User: Which surface of the target does this binder cover? The target is a DUF5666 domain-containing protein from Pseudomonas furukawaii, and the binder is a 79-residue minibinder.

Target: MALPSLSVVIVGCHRGALDASARASPSNYEGPITEVASGAASIRVMGQPVLVAVGARVPQDLRLGESVRVSGLRNAQGTVVASRIDRAPSLAQVSAIGAIVRTGELQGLSLSKPLLPSAEVLVRGSWNGRQLTVAETRTDPGLPFAG

Starting binder: GPFRAEIYRGDLWVLDEKDEVISVLYAENGQRYEAVTVDFSKKPPRLELFGRNEKKRLRTLAKLENNKWEILSEEETPL

The two are predicted to dock like this:
């Protein structure tokens, strides 16, 4: 896990240039809900666990198969704890931000390409039910930490 | 117990001493929070949030008690 304590420290403070460029910062995940736990305290998005923080902004009645945008911090176990979940009914591509912890795997998310281990990357593409089919990868130094 | 208050992606995050998330307060009204200060002399502690949107600065006073957020006041000034 790349800089786990640093992920918490970046709250309210970005490294490098911020301001207007941070306006379009990608969410931790953008994609379909693949599991909804009873009581809606947690979901899975593209198979990845997402916890809902107390006080988070979450739509009512989230359902399997809906596309959402999840923003939050990654906890010590690598799970995203969301402060916001928004419906994304016209989402053109799925995406995820995180570390490639082993070849072809972004923190548990299987990728169609054998991307080598690295710190924070953004992958975009399509979801086929088991893995993200990678169409685009960004490793720019200016990528915001995903928590 | 003791906590830290941080701004991340425009929302307020409250963390315990082990960096576990206690709660969040998302920024409403199209604003982003930019800074927070905490007054620990109050019980429960009071949080002062400084935010803005395209037209206004907002100063929000809030508290977290029993896992519930209460907005005590919110003042606006033009940019």
């Amino acid at each position: 896990m790349a800089l786990p304590s640093l992920s918490v420290v970046i709250v309210g403070c970005h490294r490098g240039a911020l301001d207007a460029s941070a306006r379009a910062s990608p969410s931790n995940y953008e994609g379909p809900i693949t599991e909804v736990a009873s009581g809606a305290a947690s979901i899975r998005v593209m198979g990845q666990p997402v916890l809902v923080a107390v006080g988070a902004r979450v739509p009512q009645d989230l359902r399997l198969g809906e596309s959402v945008r999840v923003s939050g911090l990654r906890n010590a176990q690598g799970t995203v704890v969301a402060s916001r979940i928004d419906r994304a009914p016209s989402l053109a591509q799925v995406s995820a931000i995180g570390a490639i912890v082993r070849t072809g795997e972004l923190q548990g998310l299987s990728l169609s390409k054998p991307l080598l281990p690295s710190a924070e990357v953004l992958v975009r593409g399509s979801w086929n039910g088991r893995q993200l089919t990678v169409a685009e990868t960004r490793t720019d130094p200016g990528l915001p930490f995903a928590g | 117990g003791p906590f830290r208050a941080e701004i991340y992606r425009g929302d307020l995050w409250v963390l315990d001493e082990k960096d576990e998330v206690i709660s969040v307060l998302y920024a409403e009204n199209g604003q982003r929070y930019e800074a927070v200060t905490v007054d620990f002399s109050k019980k429960p502690p009071r949080l002062e949030l400084f935010g803005r949107n395209e037209k206004k600065r907002l100063r929000t006073l809030a508290k977290l008690e029993n896992n519930k957020w209460e907005i005590l006041s919110e003042e606006e000034t033009p940019l």

Expert: It covers the target's strand residues G72, L73, V81, S83 and R84, along with the loop from A53 to R57. All structures and outcomes here are computed from models of the complex, not measured.

User: What's the likely effect of the binder swap I22K?

Expert: Likely a loss in binding. I22, on the binder's third strand, only grazes target V54, and with lysine the complex cannot be modelled reliably. So light a contact hardly explains the loss, though lysine may support the strand less well than branched isoleucine.

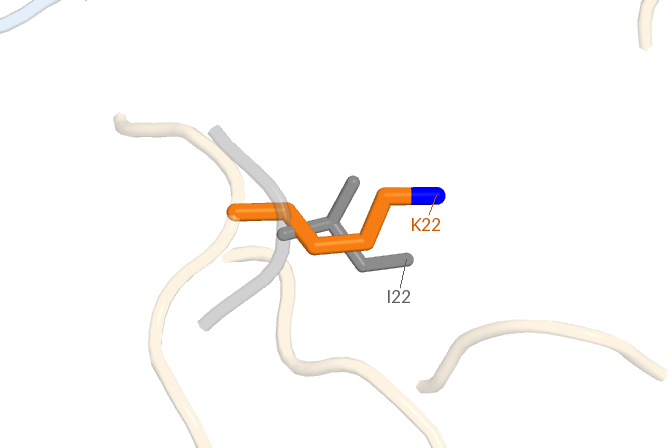
I22K, with no target residue close enough to draw; close-ups show old side chains gray, new ones orange and target residues blue. Dashes in these pictures mark polar contacts in a single prediction; some don't hold up in repeat predictions, and the text doesn't count them.

User: If V21L/A27Q were made, would binding suffer?

Expert: Yes, it is predicted to suffer. The binder's V21 rests against target V81, and its A27 backbone hydrogen-bonds to target R84. Both loop residues grow, perhaps crowding the interface, but the placement becomes uncertain and neither swap can be singled out.

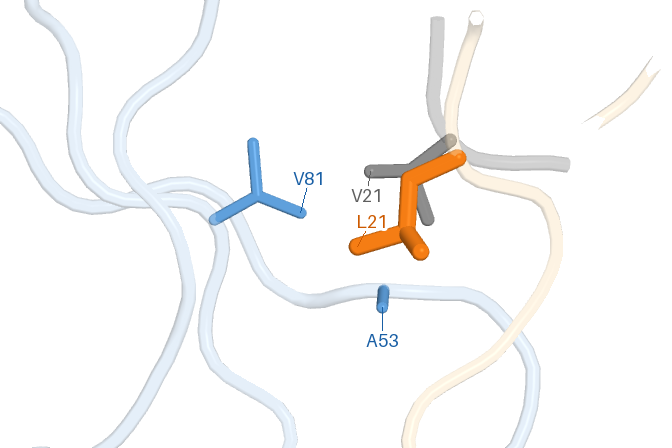
V21L with target A53 and V81.

User: Is Y8S expected to enhance or reduce affinity?

Expert: It is expected to reduce it. Y8, on the binder's first strand, lies over target G72 and L73. Serine is probably too small and polar to cover that patch, and no dependable binding mode emerges.

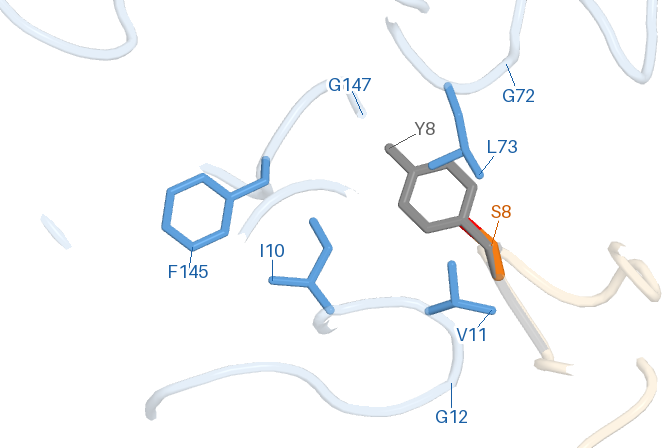
Y8S with target residues including G72 and L73.

User: What would you expect D11F/Y26F to do to binding strength?

Expert: Probably weaken it. D11, on the binder's second strand, hydrogen-bonds to target S83 and forms a salt bridge with R84, while binder Y26 leans on target A56 and R57. The variant's position is unresolved. Phenylalanine cannot replace aspartate's polar bonds, a plausible cause, though Y26F may contribute.

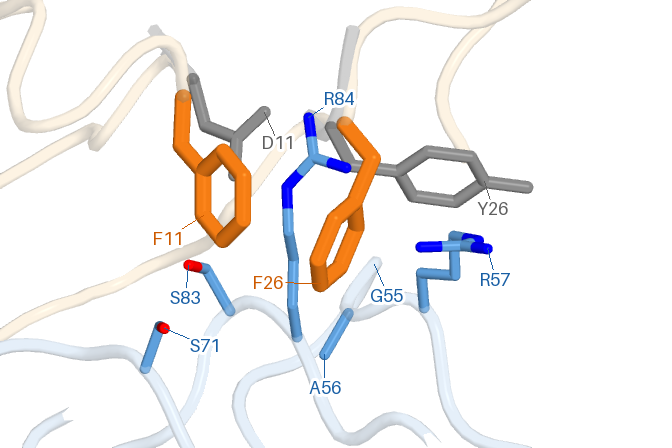
D11F/Y26F with target G55, A56, R57, S71, S83 and R84.

User: Would you keep W13F/A27S or drop it?

Expert: Keep it; predicted binding improves greatly. On the second strand, F13 retains tryptophan's contacts with target G72, L73 and S83 but loses V81. Binder S27 only brushes target R84, without alanine's backbone hydrogen bond. The binder shifts, and its R9 trades a hydrogen bond to the target's P26 backbone for a salt bridge with E120. The smaller ring may seat better, but the swaps share the credit. This becomes the parent sequence, on which further swaps build.

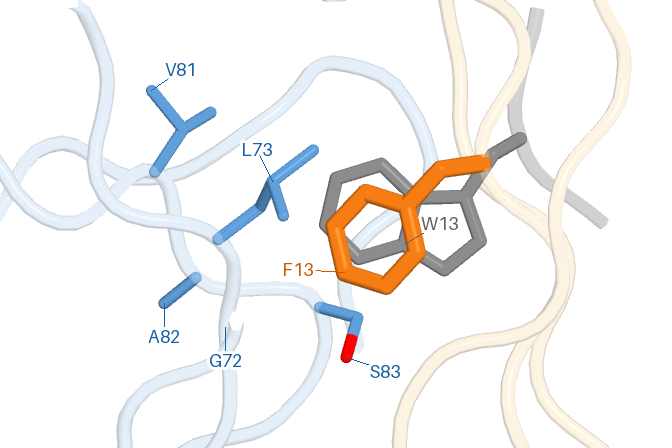
W13F with target G72, L73, V81, A82 and S83.

User: What's the likely effect of D11Q?

Expert: Likely a large loss. Glutamine still hydrogen-bonds to target S83 and reaches F145, but the salt bridge to R84 disappears. The binder moves, and new hydrogen bonds from its Y8, R9 and E20 fail to compensate. The negative charge appears to matter, which also fits D11F/Y26F.

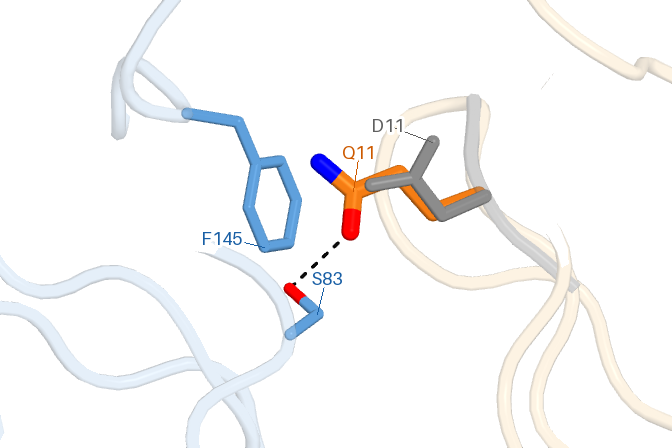
D11Q with target S83 and F145.

User: Would binding suffer with S23R/R52K?

Expert: No, it is predicted to hold steady. On the third strand, arginine lies more fully against target V54 than serine does, and the binder shifts. Binder position 52 has no lasting target contact either way. The parent sequence stays.

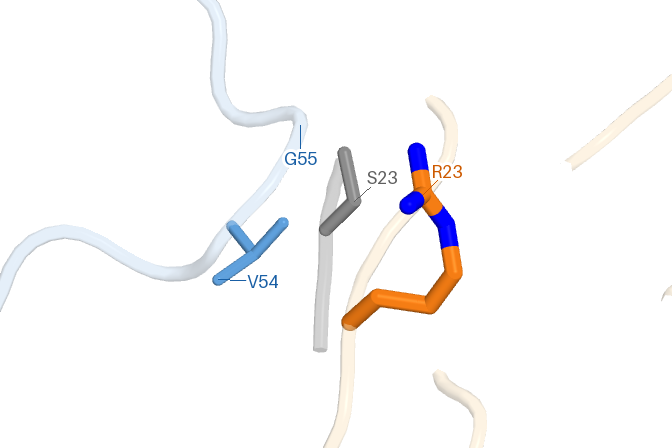
S23R with target V54 and G55.

User: Should F13L/L15I raise or lower affinity?

Expert: It is expected to lower it sharply. On the second strand, F13 covers target G72, L73 and S83, while L15 skims A24 and L73. The variant has no trustworthy placement. Losing the flat ring may be responsible, but L15I is not tested separately.

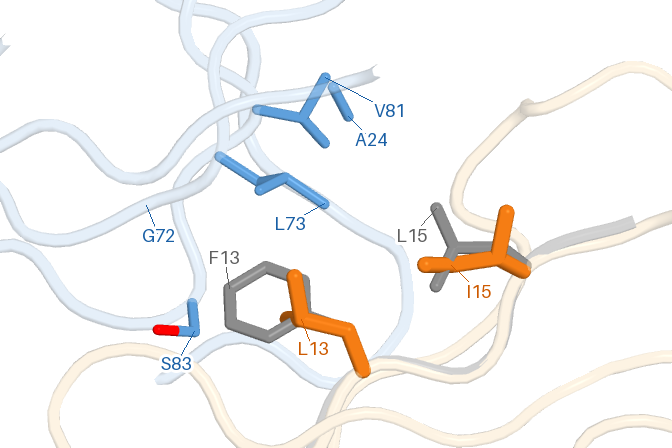
F13L/L15I with target A24, G72, L73, V81 and S83.

User: What would D19E do to binding, if anything?

Expert: Probably nothing. Either acid in this binder loop only brushes target R23 and A24. As the binder shifts, its Y8 gains contacts with target N28 and G72, while its R9 loses P26 and E120, so the changes may cancel.

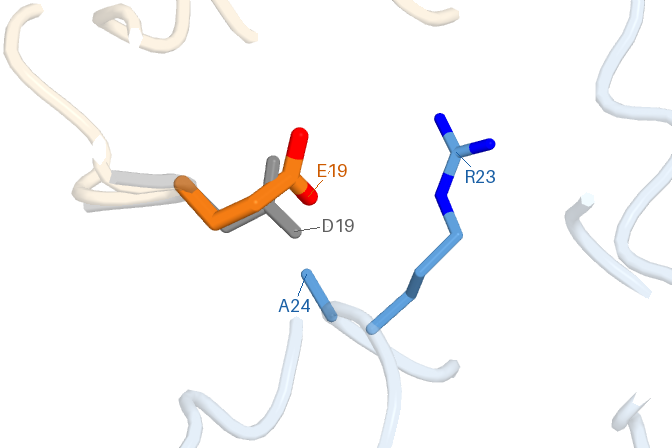
D19E with target R23 and A24.

User: Is Q31F one to keep or drop?

Expert: Keep it; modelled binding improves. This binder loop position makes only glancing contact with target R84 before and after, so the contacts don't explain the gain. Q31F joins the parent sequence.

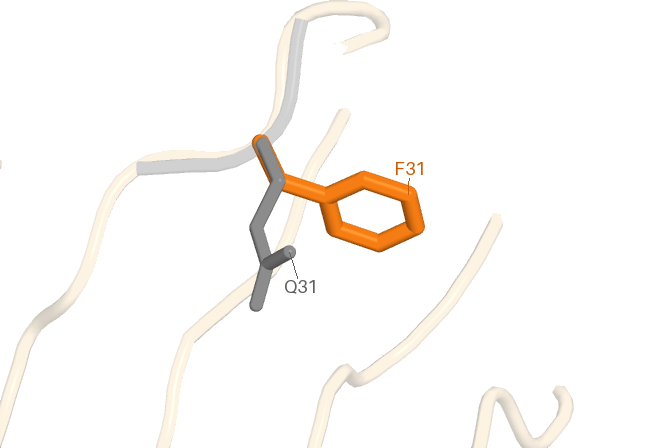
Q31F, with no target residue close enough to draw.

User: What is K18F likely to do?

Expert: Likely no real change. The loop lysine grazes target A22, and phenylalanine finds no steady partner as the binder shifts. Little seems to be at stake there, and the swap is not carried forward.

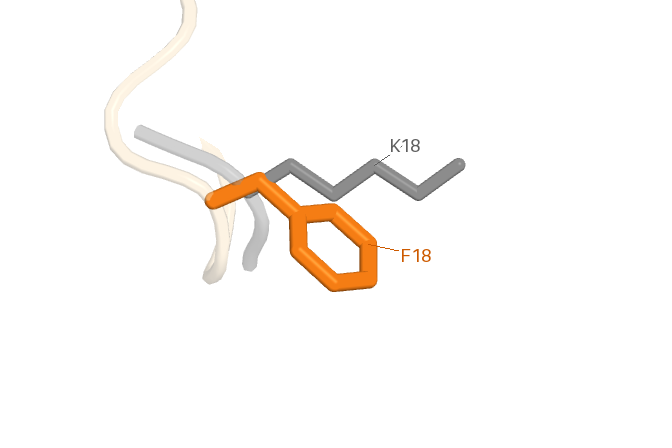
K18F, with no target residue near enough to show.

User: Would K68R hurt binding?

Expert: No, it should hold steady in the model. This seventh-strand position keeps its positive charge, and neither residue engages the target consistently. The parent sequence keeps lysine.

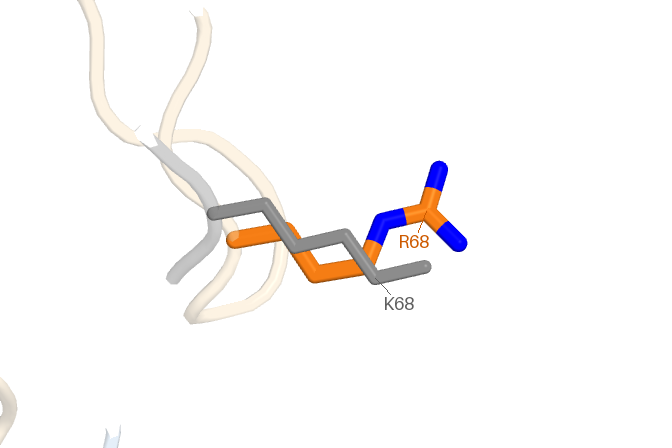
K68R, with no target residue within drawing range.

User: Is R9G/Y26F expected to enhance or reduce affinity?

Expert: It is expected to reduce it. In the binder's loops, R9's hydrogen bond to target N28 gives way to a glycine backbone bond to R84, and F26 touches target G55, A56 and S83 where tyrosine touches A56 and R57. The binder shifts: its Y8 gains contacts, but its S23 and V24 lose their hydrogen bonds to the target's V54 backbone. Loosening that strand pairing may be the cost, whichever swap causes it.

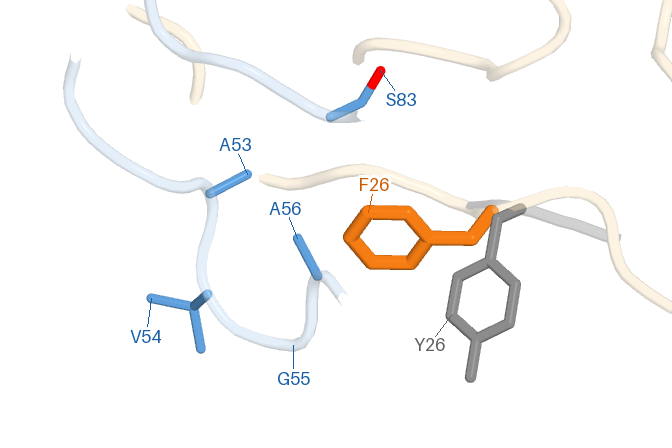
Y26F with target A53, V54, G55, A56 and S83.

User: What would you expect from S23F/V24T?

Expert: Probably much weaker binding. On the third strand, F23 rests on target V54 but loses serine's hydrogen bond to its backbone. T24 keeps the backbone pairing with V54 and adds hydrogen bonds, yet gives up valine's close fit against target G55 and A56. Binder R32 also leaves target R84. Since position 23 tolerates arginine in another trial, a polar group at 24 is suspect, though the new ring could also be responsible.

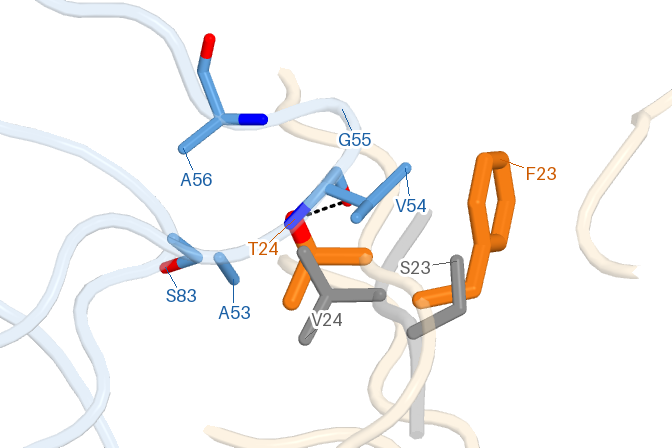
S23F/V24T with target A53, V54, G55, A56 and S83.

User: Would you keep E6Q/Y8L?

Expert: Drop it; predicted binding suffers. On the first strand, Q6 gains a faint contact with target L73, and L8 meets target P26 and L73 just as tyrosine does, though the binder moves. Leucine may cover them less well than a ring, but E6Q clouds that inference.

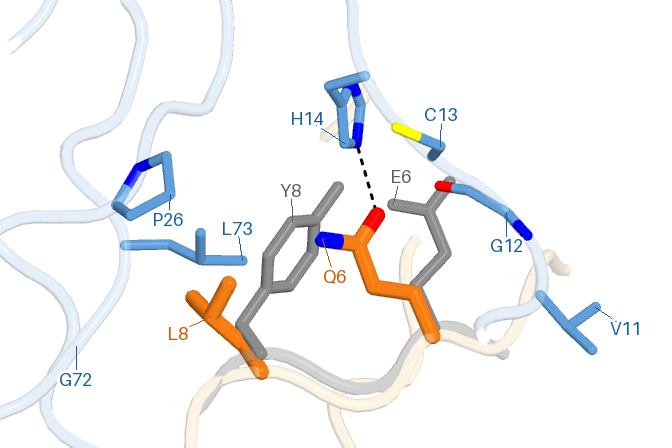
E6Q/Y8L with target residues including P26, G72 and L73.

User: What's the likely effect of L64F?

Expert: Likely a gain in binding. Leucine on the sixth strand has no steady target contact, whereas phenylalanine reaches target V54. Binder S23 and N67 also close against that valine, although S23 loses its hydrogen bond. Burying V54 more fully plausibly explains the gain, and L64F enters the parent sequence.

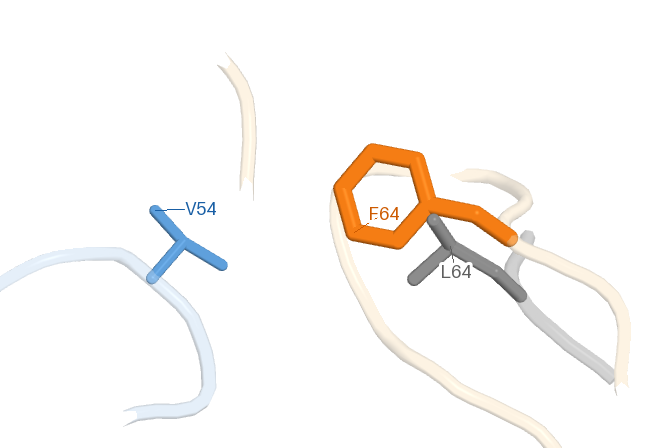
L64F with target V54.

User: If Y8F were made, would binding suffer?

Expert: No, it is predicted to stay level. Both rings sit against target P26 and L73, so the hydroxyl seems dispensable. Alongside the serine and leucine trials, this suggests the ring is what counts. The parent sequence retains tyrosine.

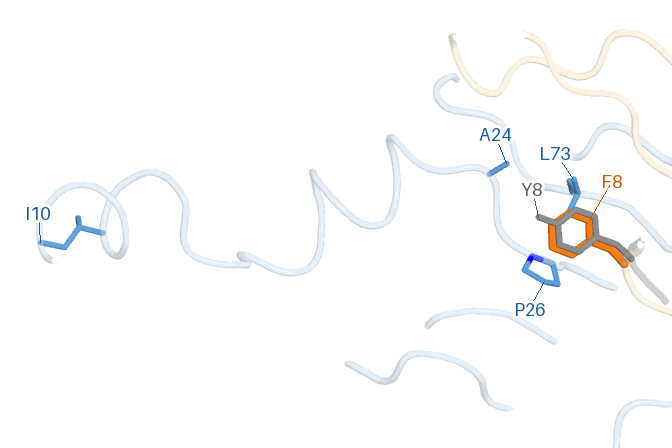
Y8F with target I10, A24, P26 and L73.

User: Should R32K/N67D raise or lower affinity?

Expert: It is expected to lower it. On the fourth strand, K32 loses arginine's contact with target F145 while remaining near the like charge of R84. In a binder loop, D67 draws back from target V54, perhaps because a charge suits that nonpolar neighbor poorly. Either could outweigh the contacts gained elsewhere.

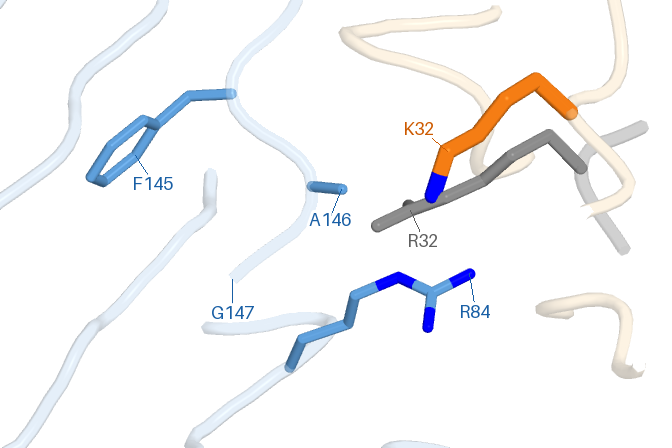
R32K with target R84, F145, A146 and G147.

User: What would I7W do to binding strength?

Expert: Probably weaken it greatly. On the first strand, isoleucine skims target V11, while tryptophan skims V9 and G16. The binder shifts, and its V38 meets target V8. These light contacts explain little, though the bulky ring may disturb the binder's seating.

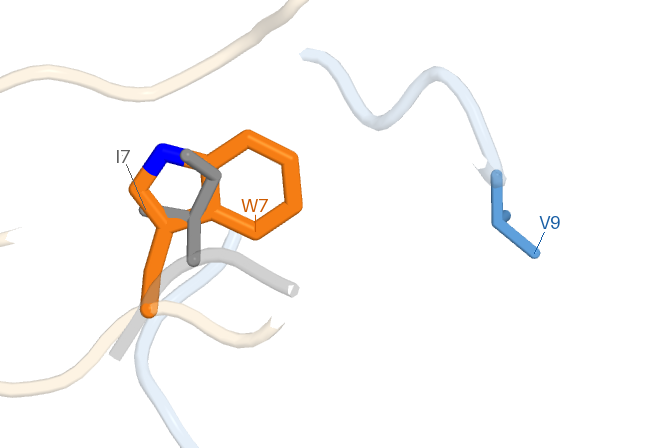
I7W with target V9.

User: Which design comes out best overall?

Expert: The one carrying W13F/A27S/Q31F/L64F. It is predicted to bind far better than the start, with a confidently modelled interface.

Final binder: GPFRAEIYRGDLFVLDEKDEVISVLYSENGFRYEAVTVDFSKKPPRLELFGRNEKKRLRTLAKFENNKWEILSEEETPL

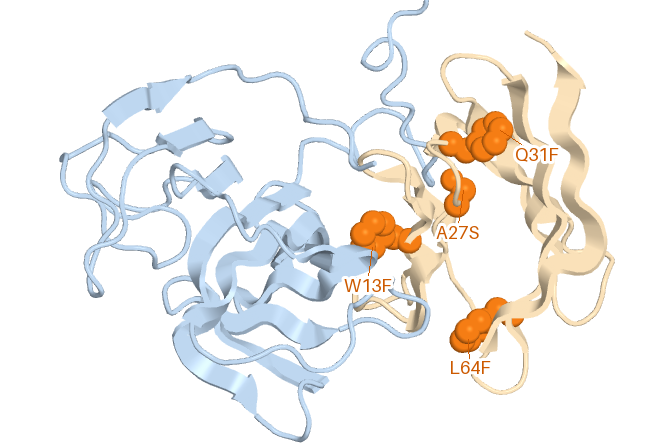
The final complex, with the target pale blue, the binder pale orange and side chains that differ from the start as orange spheres.

User: What does this target want from a binder?

Expert: The predictions favor aromatic rings over the target's L73 region: tyrosine or phenylalanine at binder position 8, and phenylalanine at 13, though the evidence for 13 comes from paired swaps. They favor aspartate at binder 11, bonding to target S83 and R84. At the target's A53 to R57 loop, they favor binder V24 pairing backbones with V54, and a phenylalanine at 64 covering that valine. Binder F31 helps for no clear reason.

The binder's R9, V21, Y26, R32 and N67 also make contacts and are best retained, although each is changed only in a pair. Positions 18, 19, 23, 52 and 68 tolerate at least one replacement without predicted benefit. The models argue against removing the charge at 11, losing the rings at 8 or 13, or placing tryptophan at 7 or lysine at 22. Extra hydrogen bonds alone are a poor guide, since variants that gain them can still bind much worse in prediction.